# An antibody Fv against a terminase small subunit

The target is a terminase small subunit, possibly just one domain of it. Its binding site combines helical surfaces with a connecting loop, and the binder is an antibody Fv. All structures and binding outcomes here come from computational prediction, not from measurement.

Target sequence: MKTVSHGMDVAKQRRKFIQRIVDAPDVGGLRPNPHVQYLEYLLSLFDASVAAGQPRPASEWLPWYEEEFDA

Starting Fv: VH: EVQLVESGGGLVQPGGSLRLSCVASGLTSSSYLMSWVRQAPGKGLEWVSAINLSSGTTYYSDSVKGRFTISRDSSMNTLYLQMDSLRVEDTAVYFCARGRRFYSDSLQDLYYTIDYWGQGTLVTVSS VL: QSVVTQPPSVSAAPGQKVTISCSGGSFNFGGTAVSWYQQLPGTAPKLLIYDNNKRASGIPDRFSGSKSGTSATLDITGLQTGDEADYYCGTWDDSLNRWVFGGGTKLTVL

Structure prediction before any mutation:
């Protein structure tokens, strides 16, 4: 994946989502993890912004996750 | 720790069916795929099937596609492999295996590795 | 029949070093991150190395891995008789959405 577009280091921004996915809380068992599912959705929005030529930073979406699961 | 315990192996005739079970414990949020990997007597490892724990998407090797079905019962922490239309060449020890996500420094992206294995269950297909 | 090639066997005396190679054929092996597994006789495989060169938890530093181009290697130094096992490389093939193992290498410690 190319790392720089429009003055943004895409790889660096993408890594922020990946790190949160890796660090997500354990929910146990074989069931879907709602933290991981939501973070993957946010990463898909980031990837879509890159594909559209309008890359948006991780700070656009990651606060949504923190707000949803910060309680 | 991750622990995987397979069961359901046995002797079956060609064309028969078996269902393998794998009871999993200690899985973490970094768990990404659960896989079945088999090893025929005296042979190497052959990946058979996997299921993505987030999406439920299933994957199959060409050798089993259409005959085997991977599934899970998340309430019982159990992974299944339904094996239909069995052939002599399906004879193997079947391992349940966990695929863990990690950030790959070399690829600068999410990747995964199979990092925990059960002890396996023997399936013998013979007339 | 594996699209990932390993030598079928290697051997060396206790205390020596061996190198086991793993090379990809027609798929983009160079764009993957390689894992290495040890399978002691009669047991399940155990992860040794992931992401080409990172040791799994509890694996001593006499096991090391590297990758260059379309080839990966596992080095084992200070060989012990307990290292006698089958060794496999493995990786995920994104183009076909499947896991691929090498054919395996039998290590004999003489």

Residues are numbered sequentially along each chain, not by an antibody scheme. In the starting model, CDR-H1, CDR-H2 and nearby VH framework surround target Leu30 in the loop. CDR-H3 meets target Arg14, Arg15, Ile18 and Ile21 on one helix and Glu40 on another. VL makes no steady contact.

Each mutant is built on and compared with the reference, the best design up to that point.

## CDR-H1 and CDR-H2

VH S29G removes a serine that rests against target Ala24 and hydrogen-bonds to its backbone. The mutation is likely neutral for binding, and the reference stays. The backbone of VH Gly29 bonds to target Asp26, while VH Asn77 loses its bond to the target Leu30 backbone. The new bond may offset the losses.

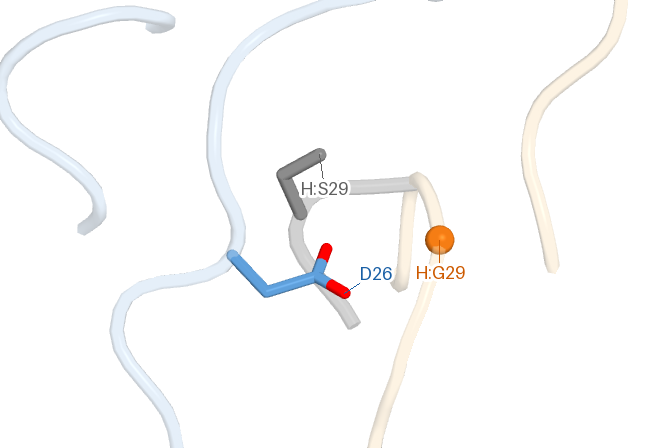
VH S29G near target Asp26, with the old binder laid onto the new pose; close-ups show old side chains in gray, new ones in orange and target residues in blue. Dashes in these pictures mark polar contacts in a single prediction; the text counts only contacts that most of the models share.

VH L53W enlarges a leucine that lies against target Leu30. The mutant is predicted to bind far less strongly than the reference and is dropped. It has no reliable pose, but the indole plausibly crowds the space around target Leu30.

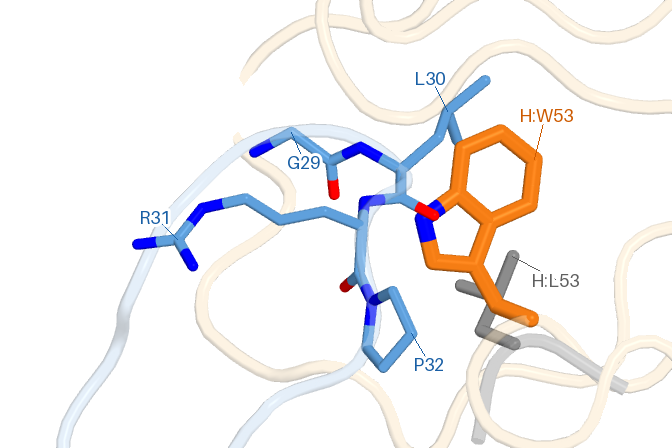
VH L53W laid onto the earlier design's pose, with target Gly29, Leu30, Arg31 and Pro32.

VH S54K replaces a serine whose backbone hydrogen-bonds to target Gln37. The short version: likely much worse binding, so the serine stays. The model cannot place this mutant with confidence. A long, charged side chain may fit poorly so near the helix.

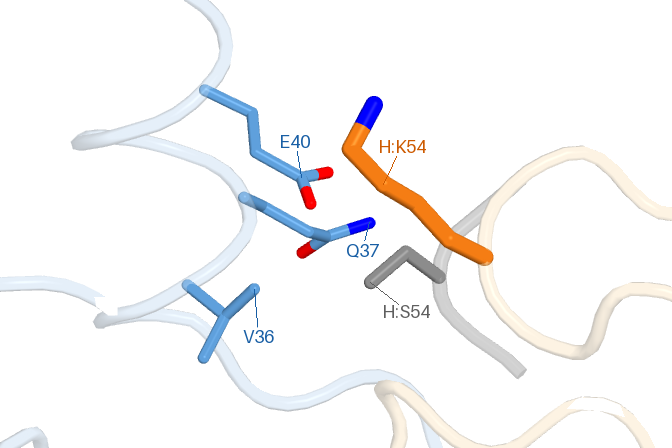
VH S54K with target Val36, Gln37 and Glu40.

## CDR-H3 and the helices

VH R101E reverses the charge of an arginine that forms a salt bridge with target Glu40. In the prediction, the mutant falls far short of the reference and is discarded. Its pose is uncertain, but replacing an ion pair with two repelling carboxylates is a likely cause.

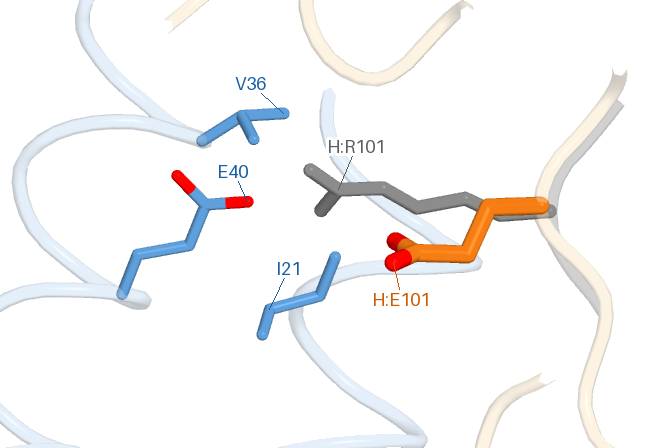
VH R101E laid onto the earlier design's pose, with target Ile21, Val36 and Glu40.

VH L110V shortens a leucine that sits against target Ile18 and Ile21. Engagement with the target will likely be impaired, so the leucine stays. Valine only grazes target Ile18, and the bond from VH Asn77 to the target Leu30 backbone disappears. The short, β-branched side chain seems to lack the necessary reach.

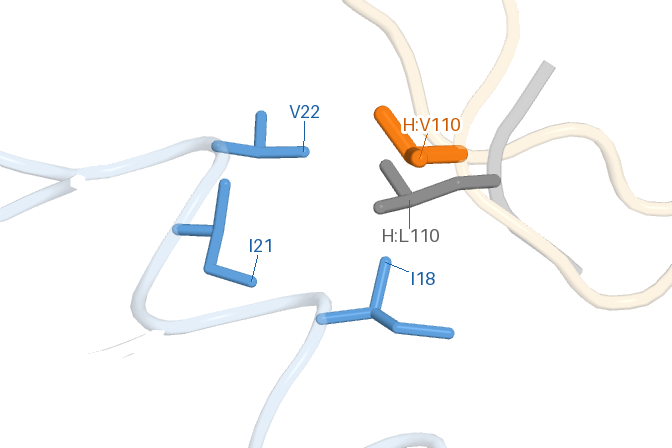
VH L110V with target Ile18, Ile21 and Val22.

## Around target Leu30 and Ile18

VH L27F/Y103Q changes a leucine touching target Gly29 and Leu30, and a tyrosine lying against target Arg15 and Ile18. The complex is predicted to be weaker, and neither mutation is kept. No dependable pose emerges. Crowding at the loop or loss of the ring's contact with the helix could be responsible, and this mutant cannot separate the two.

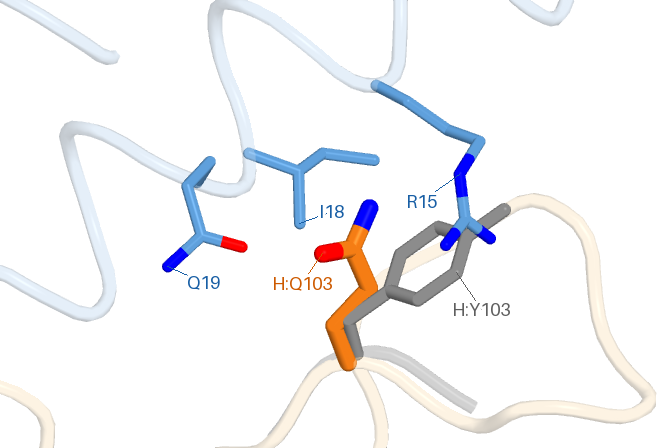
VH Y103Q with target Arg15, Ile18 and Gln19.

VH L53Y puts a phenol ring in place of the leucine contacting target Leu30. It is likely to be highly detrimental to binding and is not adopted. The pose is again unresolved. Taken with tryptophan, this suggests that there is little room for a large ring.

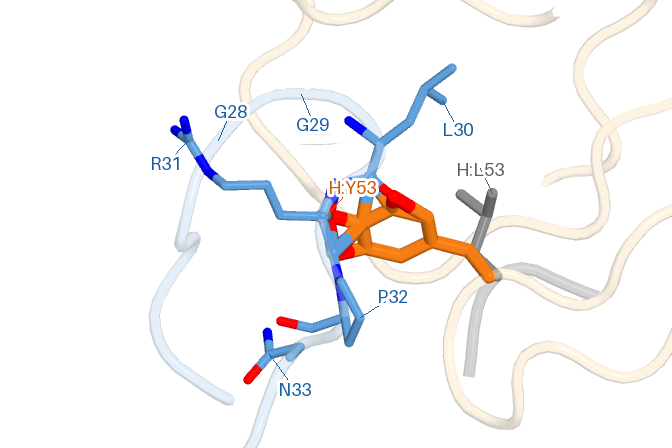
VH L53Y with the target loop from Gly28 to Asn33.

VH L110N swaps the leucine on target Ile18 and Ile21 for a polar residue of similar shape. The mutant is expected to bind about as strongly as the reference, which stands. Asparagine keeps the contact with target Ile18, though not Ile21. Since it branches where leucine does and valine branches earlier, shape may matter more here than hydrophobicity.

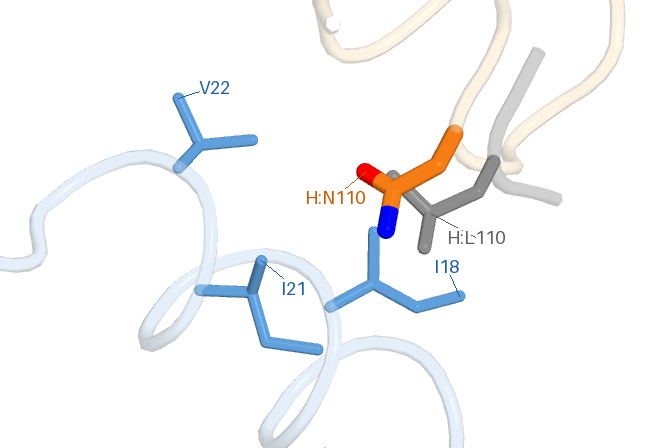
VH L110N with target Ile18, Ile21 and Val22.

## Target Gln37 and the edge of the loop

VH S54F sets an aromatic ring on the position whose backbone bonds to target Gln37. Binding is likely much worse, and the mutation is left behind. There is no trustworthy pose to inspect. Lysine and phenylalanine share little besides being large, which points to limited space.

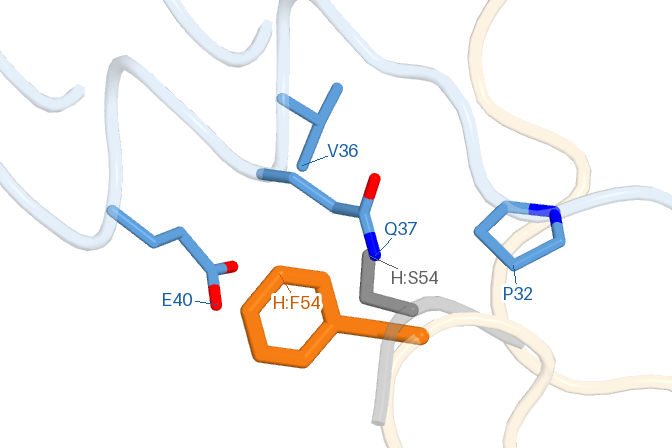
VH S54F with target Pro32, Val36, Gln37 and Glu40.

VH L27E makes an acid of the leucine beside target Gly29 and Leu30. The modelled binder performs like the reference and does not replace it. Glutamate only brushes target Asp26, and VH Asn77 loses its bond to the target Leu30 backbone. The contacts do not explain why these losses cost so little.

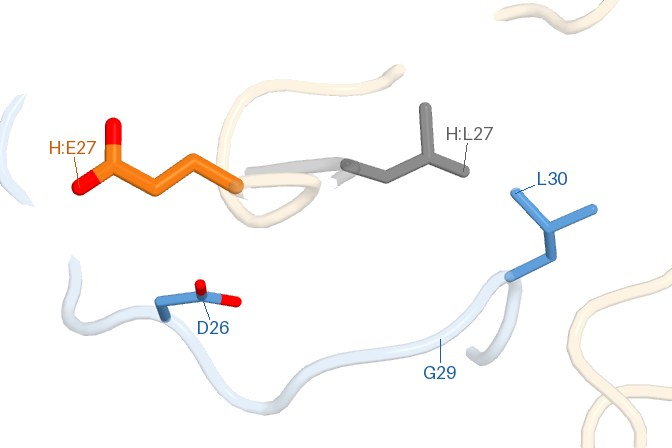
VH L27E with target Asp26, Gly29 and Leu30.

VH S29E replaces the serine that touches and hydrogen-bonds to target Ala24. Engagement will likely be enhanced, and this mutant becomes the reference. The glutamate itself makes only faint contact with target Asp26 and Val27, but its neighbours gain hydrogen bonds. VH Leu27 pairs backbone to backbone with target Gly29, and VH Ser30 bonds through its backbone to target Asp26 and also to the target Val27 backbone. The benefit probably comes indirectly, from how CDR-H1 settles against the loop.

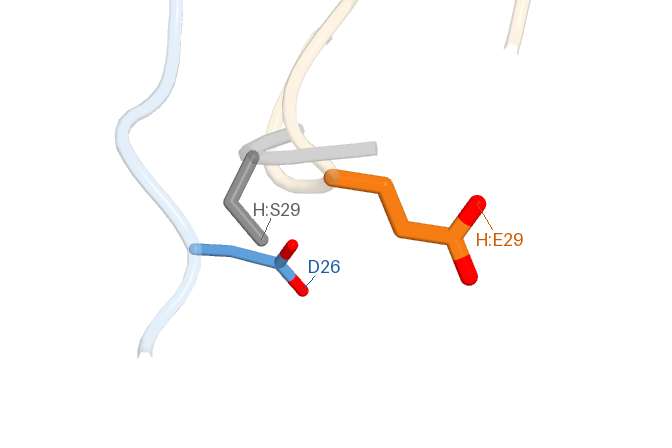
VH S29E near target Asp26, with the old binder laid onto the new pose.

## Along CDR-H2 and CDR-H3

VH D109S removes an aspartate that forms a salt bridge with target Arg14. The predicted complex is about as tight as before, and the aspartate is retained. Serine just skims target Ile18, and VH Arg72 loses its bond to the target Leu30 backbone. The salt bridge may contribute little, as is common for solvent-exposed ion pairs.

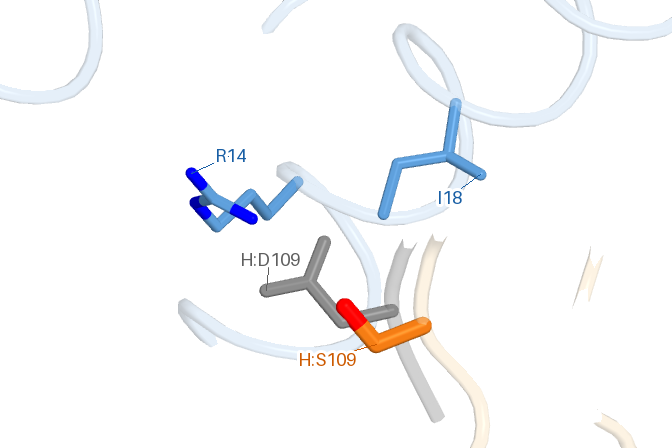
VH D109S with target Arg14 and Ile18.

VH S54N gives an amide side chain to the position whose backbone bonds to target Gln37. It is likely beneficial for binding and joins S29E in the new reference. Asparagine keeps that bond, leans against target Gln37 and adds a hydrogen bond to the target Asn33 backbone. It appears long enough to reach a new partner, yet compact enough to fit where lysine and phenylalanine may not.

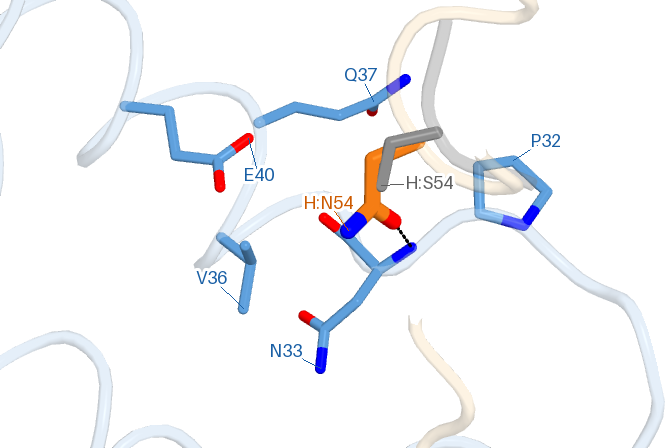
VH S54N with target Pro32, Asn33, Val36, Gln37 and Glu40.

VH L53R brings a long, charged side chain to the leucine's place against target Leu30. Predicted binding is far weaker than for the reference, so leucine remains. The model settles on no clear pose. All three substitutes tried here are larger and more polar than leucine, suggesting a snug, nonpolar contact.

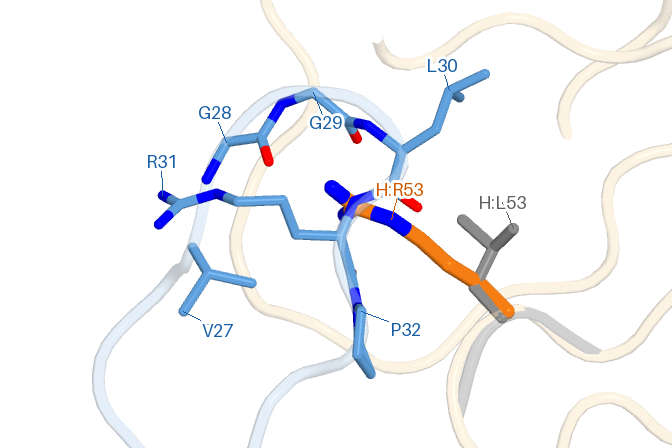
VH L53R laid onto the earlier design's pose, with the target loop from Val27 to Pro32.

VH S104N/Y111V changes two CDR-H3 residues that have no steady contact with the target. Binding is likely better, and both mutations enter the reference. Neither new residue holds a contact either, but VH Tyr103 now also rests on target Val22. A shift in the shape of CDR-H3 could explain the gain, though neither mutation can be credited alone.

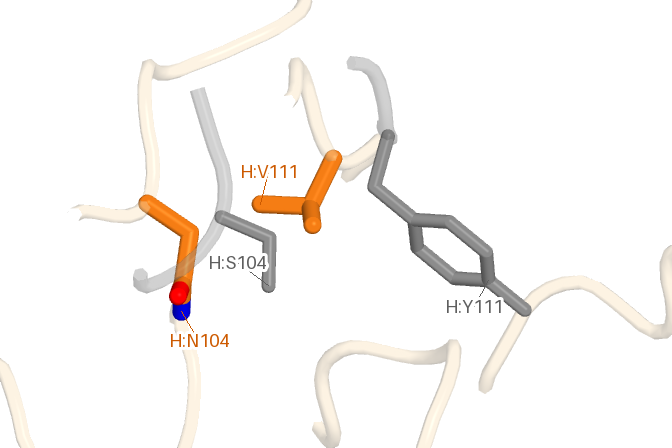
VH S104N/Y111V, with no target residue close enough to be drawn.

## The assembled interface

The best design overall is VH S29E/S54N/S104N/Y111V, with VL unchanged. It is predicted to bind far better than the starting Fv, and its interface is modelled with confidence.

Final Fv: VH: EVQLVESGGGLVQPGGSLRLSCVASGLTESSYLMSWVRQAPGKGLEWVSAINLNSGTTYYSDSVKGRFTISRDSSMNTLYLQMDSLRVEDTAVYFCARGRRFYNDSLQDLVYTIDYWGQGTLVTVSS VL: QSVVTQPPSVSAAPGQKVTISCSGGSFNFGGTAVSWYQQLPGTAPKLLIYDNNKRASGIPDRFSGSKSGTSATLDITGLQTGDEADYYCGTWDDSLNRWVFGGGTKLTVL

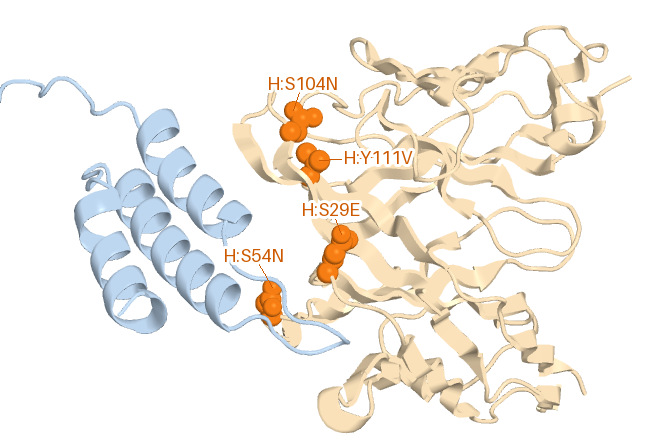
The whole final complex, with the target in pale blue, the binder in pale orange and side chains that differ from the start as orange spheres.

At the target loop, the predictions favor a close nonpolar fit around Leu30, provided by VH Ala24, Met34 and Leu53, while VH Arg72 and Asn77 bond to its backbone. They also favor glutamate at VH 29, alongside hydrogen bonds from VH Leu27 to target Gly29 and from VH Ser30 to target Asp26, Val27 and Asn33.

At the helices, they favor a compact amide at VH 54 for target Asn33, Val36 and Gln37, and arginine at VH 101 opposite target Glu40. VH 110 needs a leucine-like shape to reach target Ile18. VH Tyr103 covers target Arg15, Ile18 and Val22, although it is never tested alone, and the indirect S104N/Y111V pair is best kept together. VH Leu27's side chain and VH Asp109's salt bridge appear replaceable.

The predictions argue against large rings or long, charged side chains at VH 53 and 54, an acid at VH 101, valine at VH 110 and the VH L27F/Y103Q combination.